Scientist: The target is a DUF7674 domain-containing protein from Nocardioides.

Target sequence: MSDEYQAFIDAVLEAAPEVGDALRAQGEDTAPDLEIPVLWLGLVGRAVATCLPRMSPDVASRVFGTVEHHLAHGSESMSTAVATGFLESVAGAVSADRLAPDLLAGVLGPESRAYIDAWDQFTLGRSSLEGS

Starting minibinder: MSELEELLYENAEKFGDVMYERFKYAGDSVYKYPEKIKKYMKESIEDMLIHKFGVDKEELEDAVELVADVAYEVVLEKLSQ

Co-folded model of the target and the binder:
């Protein structure tokens, strides 16, 4: 696992320590997930989605700013893991009615929003974030 | 066999190609954790069935399992190249 994935996860946890508690609360054997980038960042995305409703605006901005930075400027492997792991996981929380669409839409950077919109078009045939 | 089952089977290898793009940076861990990876693949298929086609996942459980098995083998084959 490259240092780039660890740096991303460390930055998220430093901005939002409560995400660490949410990761630990995910209750199944996650040791294999930590060795597989898409799975690891999927767990982080699920944890962030759980915490987001109670996150302060400043904390949410730092978390999703980190996400946006690595999506737009990370290596191919890092941006792929952010997109397919983290962003698909938070989009899944919206689709499952575990996270309000307006709350997620309000924190996403432009590259992150574009990815989720494309993913929603592929899976749902519409954007989950437009409030339709 | 339903039309949706046939569609799943006809696209199993293409689904495997999509899964390869997600796992190609995982290295040897893909070989180490087959059941965890297949679980991820099954969940991806099930989410599509529910959200795009409106079908209960339990209706197609055997087909989903087989497609995930095929997709996993596609991933292993592509990683070995």
């Amino acid at each position: 696992m490259s240092d780039e994935y660890q740096a991303f996860i460390d930055a998220v946890l430093e901005a939002a320590p409560e995400v660490g508690d949410a990761l630990r609360a995910q209750g199944e054997d996650t040791a294999p997930d930590l060795e597989i980038p898409v799975l690891w960042l999927g767990l982080v995305g699920r944890a962030v989605a759980t915490c987001l409703p109670r996150m302060s605006p400043d904390v949410a901005s730092r978390v999703f700013g980190t996400v946006e930075h690595h999506l737009a400027h990370g290596s191919e492997s890092m941006s792929t893991a952010v997109a397919t792991g983290f962003l698909e996981s938070v989009a899944g929380a919206v689709s499952a009615d575990r996270l309000a669409p307006d709350l997620l839409a309000g924190v996403l950077g432009p590259e992150s929003r574009a990815y989720i919109d494309a993913w929603d078009q592929f899976t749902l045939g519409r954007s989950s974030l437009e409030g339709s | 066999m339903s039309e949706l089952e046939e569609l799943l089977y006809e696209n199993a290898e293409k689904f495997g190609d999509v899964m390869y793009e997600r796992f190609k940076y995982a290295g040897d861990s893909v070989y180490k954790y087959p059941e965890k990876i297949k679980k991820y693949m099954k969940e991806s298929i099930e989410d599509m069935l529910i959200h795009k086609f409106g079908v209960d996942k339990e209706e197609l459980e055997d087909a989903v399992e087989l497609v995930a098995d095929v997709a996993y083998e596609v991933v292993l084959e592509k990683l070995s190249q």

Colleague: Every structure and outcome here is computed, not measured.

Scientist: Does mutating the binder's Tyr25 to Phe and Tyr40 to Phe damage binding?

Colleague: It does; predicted binding suffers badly. Tyr25, in the loop after helix 1, hydrogen-bonds to target Glu76, while Tyr40, in helix 3, rests on target Val38 and Leu39. Each mutation removes only a hydroxyl, yet the mutant cannot be placed reliably on the target. The starting design remains the running best.

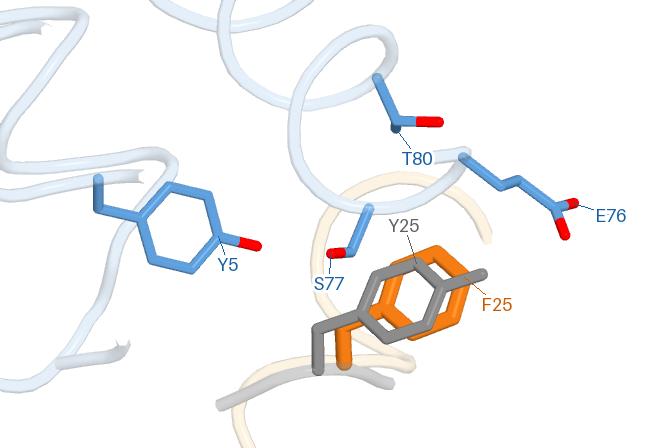
Binder Tyr25 to Phe near target Glu76, Ser77 and Thr80, with the old side chain gray, the new one orange and target residues blue. Throughout, dashed lines are the polar contacts of just the one model drawn; some don't hold up in repeat predictions, and the text doesn't count them.

Scientist: In what direction, if any, would Tyr25 to Phe with its loop neighbor Ala26 to Tyr move binding?

Colleague: Upward, by prediction. Ala26 hardly reaches the target, whereas Tyr26 lies against target Ile36, Pro37 and Val38 and hydrogen-bonds to the Val38 backbone. The pose shifts, and Phe25 gives up the hydrogen bond to target Glu76 but adds contact with Thr80. Covering the nonpolar patch plausibly helps, though the effects can't be separated. This mutant becomes the running best.

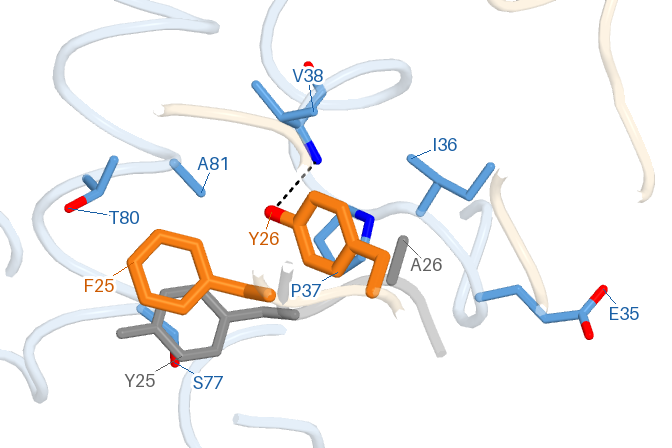
Binder Tyr25 to Phe and Ala26 to Tyr, with target Ile36, Pro37, Val38 and Thr80.

Scientist: Does a mutant with Phe25 to Tyr and Tyr40 to Lys bind more tightly or more loosely than the running best?

Colleague: Far more loosely, the prediction says, with no dependable pose. In the running best, Tyr40 touches target Leu39 and hydrogen-bonds to the backbone of target Thr84. A flexible, charged lysine probably replaces that ring poorly.

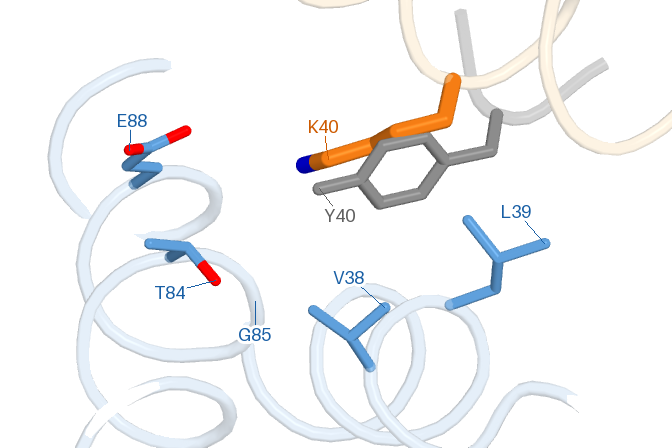
Binder Tyr40 to Lys beside target Val38, Leu39 and Thr84.

Scientist: Do Phe25 to Lys and Tyr40 to Leu harm binding?

Colleague: They do; computed binding falls sharply, and the mutant has no convincing placement. The binder loses the ring lying on target Glu76, Ser77 and Thr80 and the ring beside target Leu39. Either loss could be responsible.

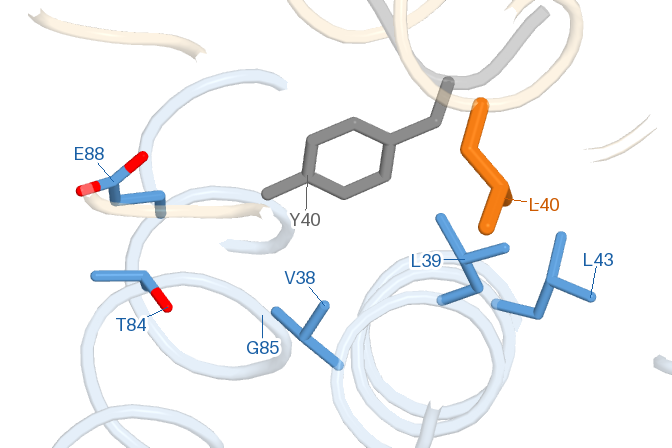
Binder Tyr40 to Leu, overlaid on the earlier design's pose, near target Val38, Leu39 and Thr84.

Scientist: Which way, if any, would Phe23 to Tyr and Phe25 to Leu shift binding?

Colleague: Steeply downward in the prediction. Phe23, in helix 1, meets target Ile36, Val38 and Leu39, but Tyr23 keeps only Val38. Leu25 retains target Thr80 while losing Glu76 and Ser77. A hydroxyl may be unwelcome on the greasy patch, and leucine seems to cover less than a ring does.

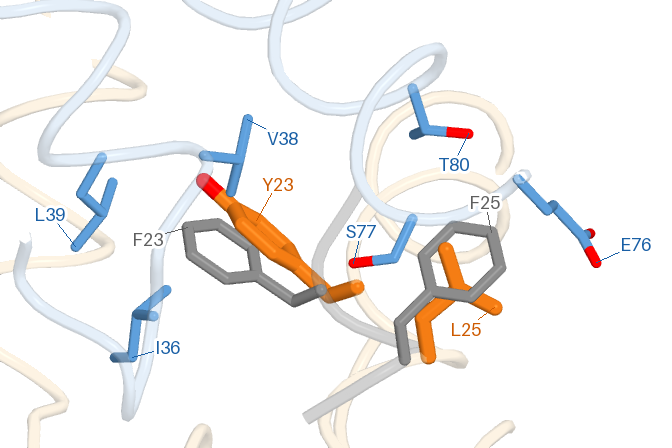
Binder Phe23 to Tyr and Phe25 to Leu, with target Ile36, Val38, Leu39 and Thr80.

Scientist: Is binding tighter or looser with Phe25 to Glu and Tyr26 to Lys?

Colleague: Much looser, as modelled, and no trustworthy pose emerges. Both loop rings become charged chains. Glu25 might repel target Glu76, and Lys26 is probably a poor cover for target Ile36, Pro37 and Val38.

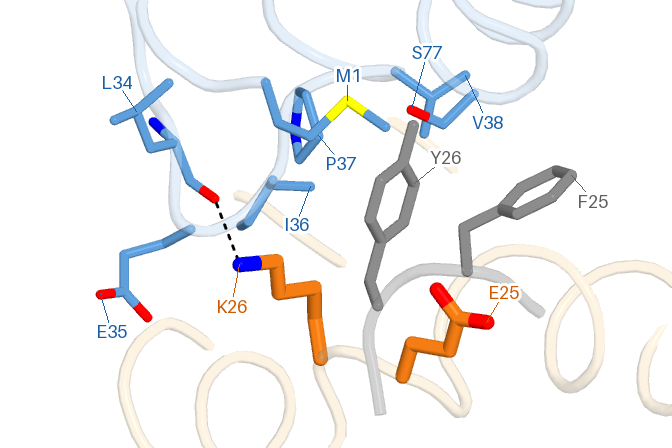
Binder Phe25 to Glu and Tyr26 to Lys near target Ile36, Pro37, Val38 and Ser77.

Scientist: Assess whether Tyr26 to Phe with Asp47 to Asn damages binding.

Colleague: It does; predicted binding suffers greatly. Without a hydroxyl, Phe26 loses the hydrogen bond to the target's Val38 backbone, and it also leaves Ile36. In helix 3, neutral Asn47 trades a salt bridge with target Arg98 for a hydrogen bond to the Gly92 backbone. Salt bridges to target Glu28 and Asp33 vanish too, so several polar losses may contribute.

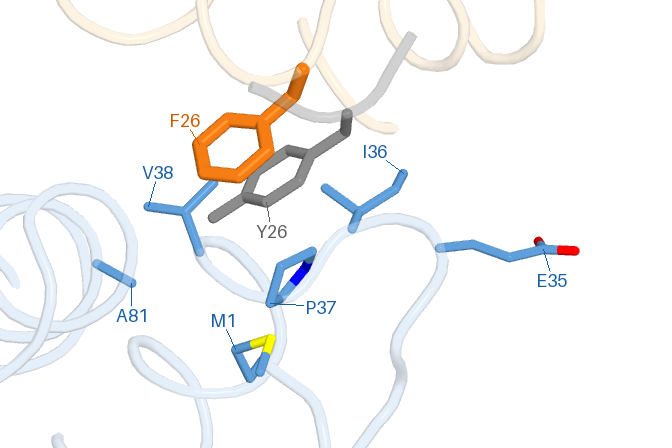
Binder Tyr26 to Phe beside target Ile36, Pro37 and Val38.

Scientist: Where, if anywhere, would Arg22 to Gln and Ile50 to Phe take binding?

Colleague: Far downward, by computation. Arg22, in helix 1, forms a salt bridge with target Glu88, whereas Gln22 engages only target Thr84. In helix 3, Phe50 keeps target Ala96 and adds Ser95, and binder His51 gains hydrogen bonds. Losing the Glu88 partnership may outweigh those additions, though the bulkier Phe50 could also cost something.

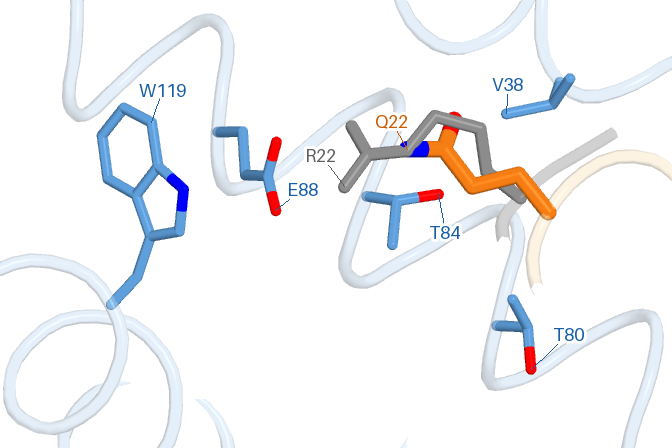
Binder Arg22 to Gln near target Thr84 and Glu88.

Scientist: Would Met19 to Gln with Arg22 to His, both in helix 1, tighten or loosen binding?

Colleague: They are predicted to loosen it greatly. His22 stays against target Thr84, but the salt bridge to Glu88 goes unreplaced. Neither Met19 nor Gln19 touches the target consistently here, so the contacts don't reveal that mutation's share.

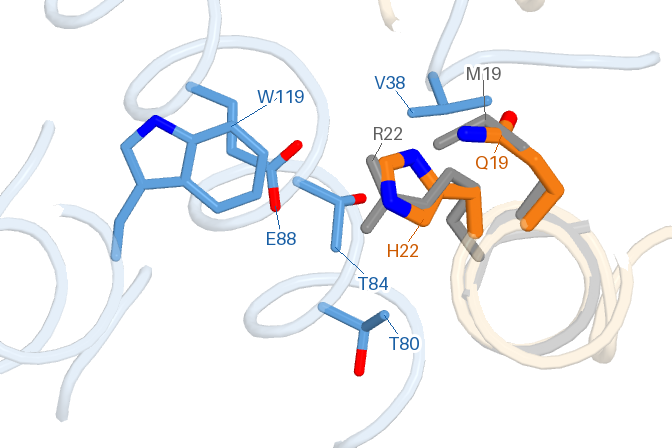
Binder Met19 to Gln and Arg22 to His, with target Thr84, Glu88 and Trp119.

Scientist: Does Arg22 to His paired with Asp47 to Leu hurt binding?

Colleague: It doesn't; predicted binding improves. This time His22 lies against target Thr84 and Glu88 and hydrogen-bonds to Glu88. Leu47 settles on target Ser95 and Ala96, while binder Glu43 takes over from Asp47 as the salt-bridge partner of target Arg98. Binder Phe15 and Lys52 also engage target Phe122. Histidine's value apparently depends on its surroundings. Both mutations join the running best.

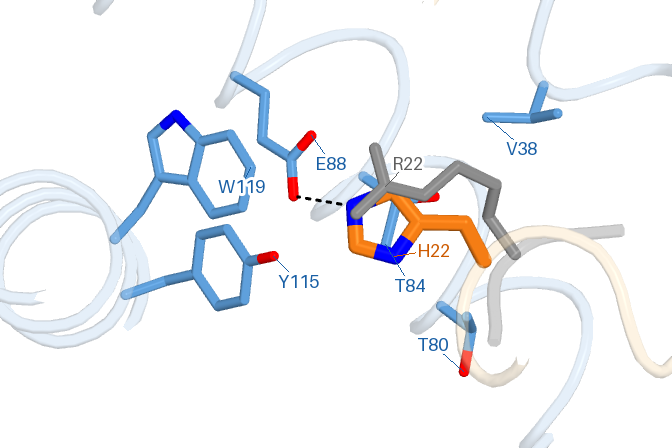
Binder Arg22 to His among target Thr84, Glu88, Tyr115 and Trp119.

Scientist: In what direction, if any, would Lys14 to Glu and Tyr40 to Phe move binding?

Colleague: It stays about level in the prediction, so neither is kept. Glu14, in helix 1, leans on target Phe122, which Lys14 only grazes. Phe40 loses the hydrogen bond to the target's Thr84 backbone but holds Val38 and Leu39 and adds Gly85. The ring may matter more than its hydroxyl here, although Phe25 and Phe40 together fare badly in the starting background.

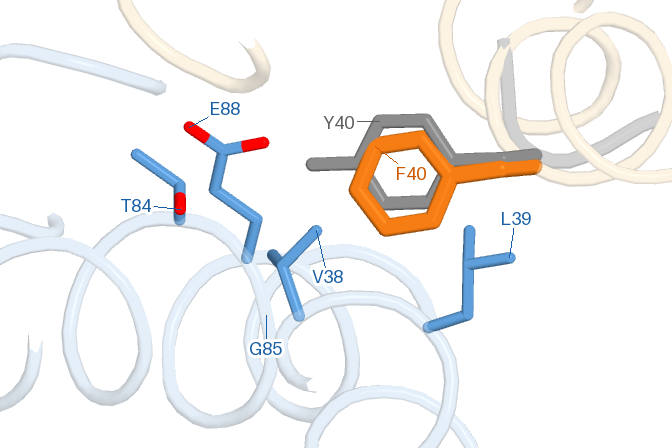
Binder Tyr40 to Phe beside target Val38, Leu39 and Gly85.

Scientist: Does a mutant with Phe25 to Trp and Tyr33 to Thr hold the target more tightly or more loosely?

Colleague: Far more loosely, as computed, with no reliable bound arrangement. Tyr33, in the loop before helix 3, hydrogen-bonds to target Glu35 and touches Ile36. Threonine may be too short for that, or tryptophan too bulky beside target Glu76, Ser77 and Thr80.

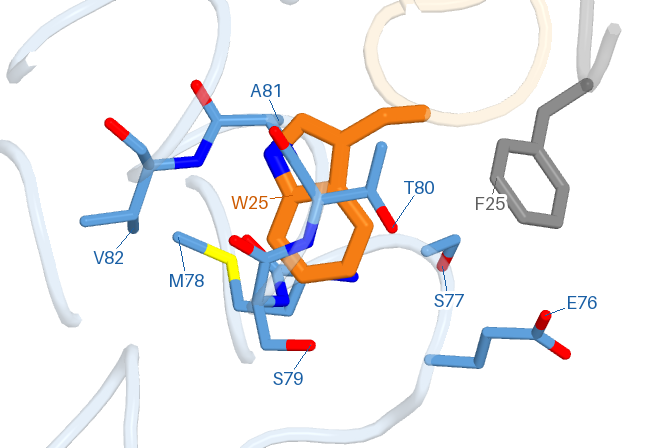
Binder Phe25 to Trp, overlaid on the earlier design's pose, near target Glu76, Ser77 and Thr80.

Scientist: Do Asn11 to Val and Ser44 to Pro damage binding?

Colleague: They don't; modelled binding improves, and both carry forward. The contacts don't explain it. Binder position 11, in helix 1, has no lasting target contact either way, and Pro44, in helix 3, meets target Trp119 as serine does. Proline's nonpolar ring may suit the indole better, despite its tendency to disturb helices.

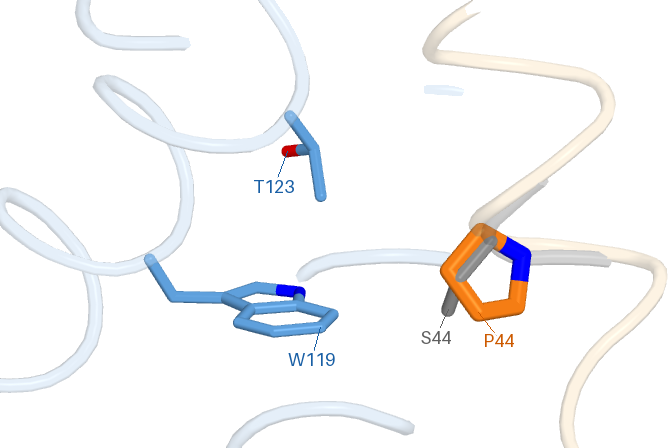
Binder Ser44 to Pro with target Trp119 and Thr123.

Scientist: Which way, if any, does binding go with Ile37 to Val and Leu47 to Tyr, both in helix 3?

Colleague: Downward, by prediction. Val37 is a carbon smaller and scarcely reaches target Ile36, which Ile37 sits against. Tyr47 adds target Ala96 to the Ser95 contact, but binder Lys39 loses its salt bridge to target Glu28. Thinner packing at Ile36 is one possible cause.

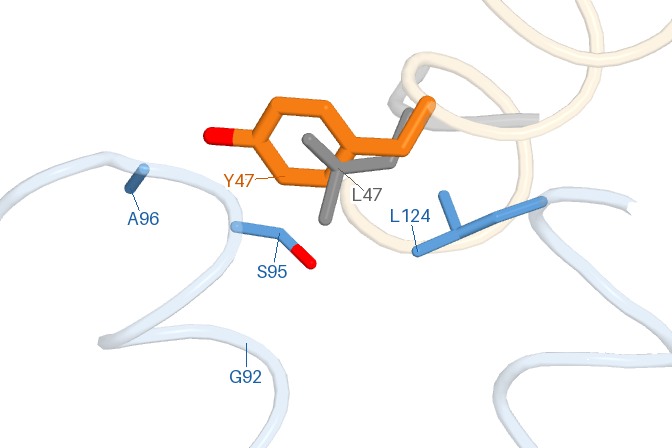
Binder Leu47 to Tyr near target Gly92, Ser95 and Ala96.

Scientist: Is binding tighter or looser with Val18 to Met and Phe25 to Tyr?

Colleague: Neither; the mutant is expected to bind about as well, and the running best stands. Met18, in helix 1, touches target Phe122 as valine does. Tyr25 regains the hydrogen bond to target Glu76 but leaves Ser77, and the salt bridge to target Glu28 drops out. These gains and losses may cancel.

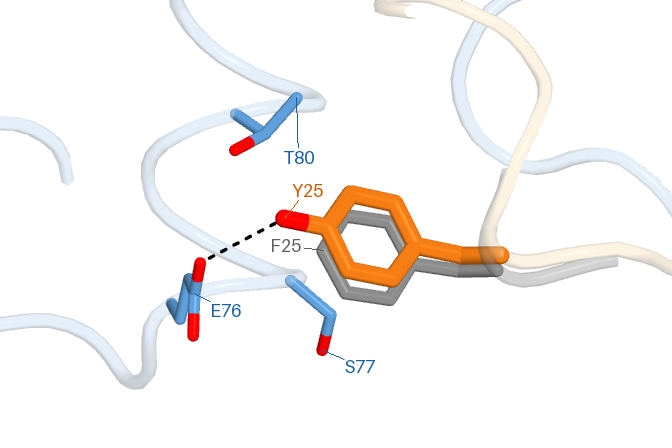
Binder Phe25 to Tyr beside target Glu76, Ser77 and Thr80.

Scientist: Assess whether His22 to Trp with Phe25 to Tyr harms binding.

Colleague: It does; predicted binding suffers severely. Trp22 reaches target Trp119 but forfeits the hydrogen bond to Glu88, and Tyr25 loses touch with target Glu76. Binder Met19, which rests on target Trp119 in the running best, comes away from it. Since Tyr25 is tolerated in the previous mutant, the oversized Trp22 is the likelier cause.

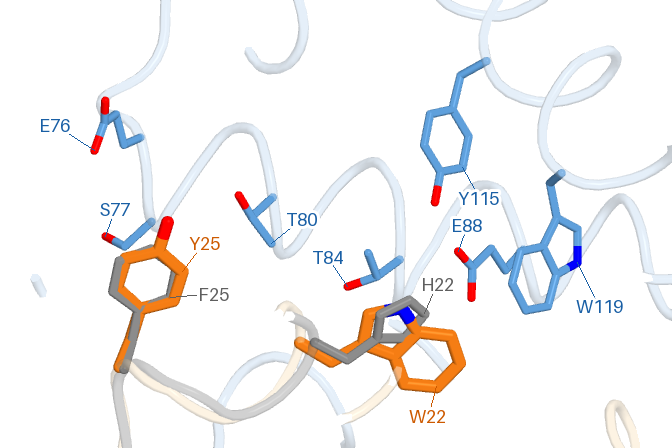
Binder His22 to Trp and Phe25 to Tyr, with target Ser77, Thr80, Glu88 and Trp119.

Scientist: In what direction, if any, would His22 to Tyr and Glu43 to Thr push binding?

Colleague: Sharply downward, as modelled, even though Tyr22 hydrogen-bonds to target Glu88 and Tyr115. In helix 3, short, neutral Thr43 cannot keep the salt bridge to target Arg98, and binder Met19 again leaves target Trp119. Either the missing charge or crowding by the larger ring could explain it.

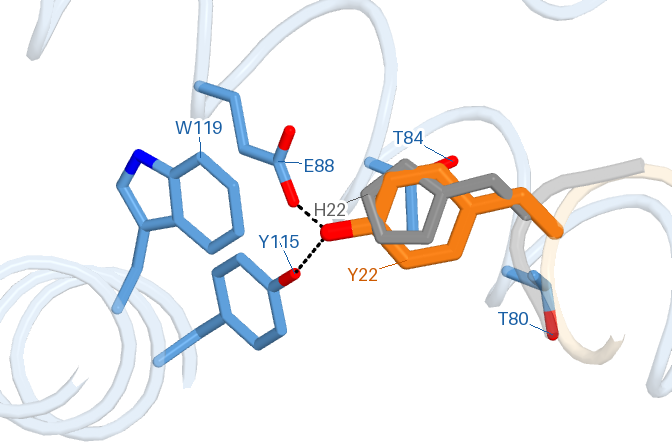
Binder His22 to Tyr near target Thr84, Glu88 and Tyr115.

Scientist: Would His22 to Tyr with Pro44 to Tyr give tighter or looser binding?

Colleague: Much looser, according to the prediction. Both tyrosines press on target Glu88 and Trp119 and add hydrogen bonds, Tyr22 to target Tyr115 and Tyr44 to the target's Ser89 backbone. Meanwhile binder Tyr40 slips off target Val38, and the salt bridge to target Glu28 breaks. Extra bulk may make local contacts at the expense of the wider fit.

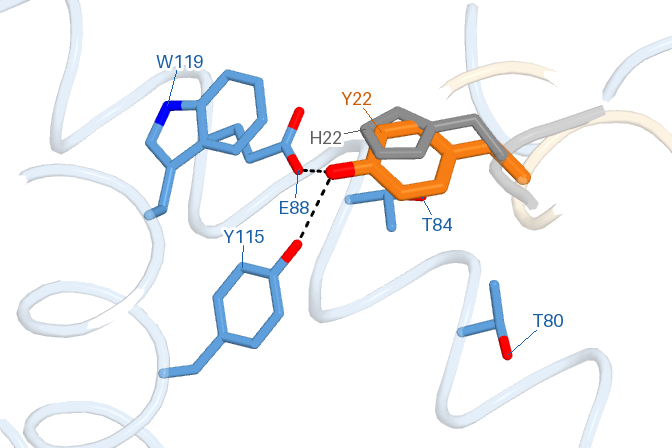
Binder His22 to Tyr among target Glu88, Tyr115 and Trp119.

Scientist: Do Tyr40 to Leu and His51 to Leu, both in helix 3, damage binding?

Colleague: They do; computed binding weakens. Leu40 still meets target Val38 and Leu39 but cannot make tyrosine's hydrogen bonds to target Glu88 and the Thr84 backbone. Binder Phe23 also loses target Leu39. Leu51 touches target Leu124 just as histidine does, so the contacts point toward position 40 without proving it.

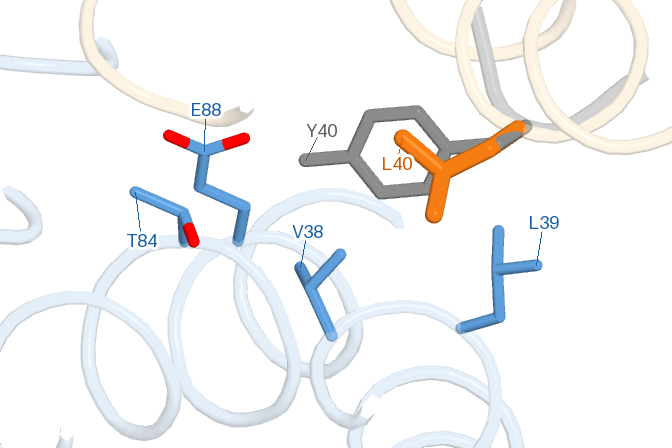
Binder Tyr40 to Leu beside target Val38, Leu39, Thr84 and Glu88.

Scientist: Which design is best overall?

Colleague: The one carrying Asn11 to Val, Arg22 to His, Tyr25 to Phe, Ala26 to Tyr, Ser44 to Pro and Asp47 to Leu. It is predicted to bind far better than the start, and its interface is modelled with confidence.

Final sequence: MSELEELLYEVAEKFGDVMYEHFKFYGDSVYKYPEKIKKYMKEPIELMLIHKFGVDKEELEDAVELVADVAYEVVLEKLSQ

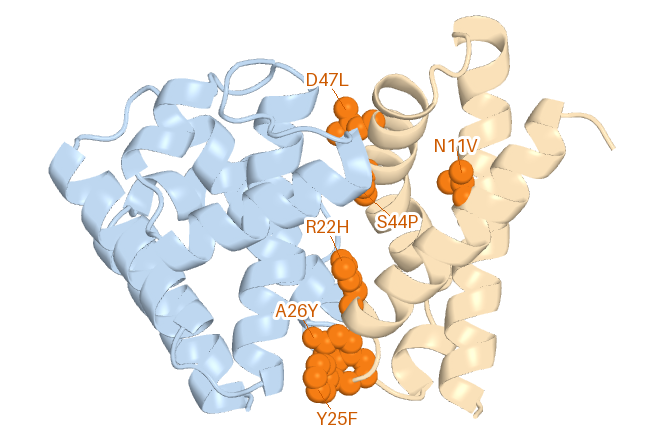
The final complex, with the target pale blue, the binder pale orange and side chains that differ from the start as orange spheres.

Scientist: What does this target want from a binder?

Colleague: The predictions favor nonpolar cover for the target's stretch from Ile36 to Leu39, supplied by binder Phe23, Tyr26, Ile37 and Tyr40. Position 40 appears to need an aromatic ring, with Phe tolerated in one background. Binder position 25 suits Phe, or sometimes Tyr, against target Glu76, Ser77 and Thr80.

They also favor a partner for target Glu88 at binder position 22, with histidine doing best when Leu47 accompanies it. Binder Phe15, Val18, Met19 and Pro44 offer nonpolar surfaces to target Trp119 and Phe122. Around these, binder Lys32, Lys39 and Glu43 pair with the opposite charges of target Glu35, Glu28 and Arg98, respectively.

Mutants fare poorly in the predictions when they put charges at binder positions 25, 26 or 40, leucine at 25 or 40, or Trp or Tyr at 22, even when new contacts appear. Because the mutations come in pairs, each preference is an inference, but together they favor well-fitted rings and preserved polar partners over added bulk.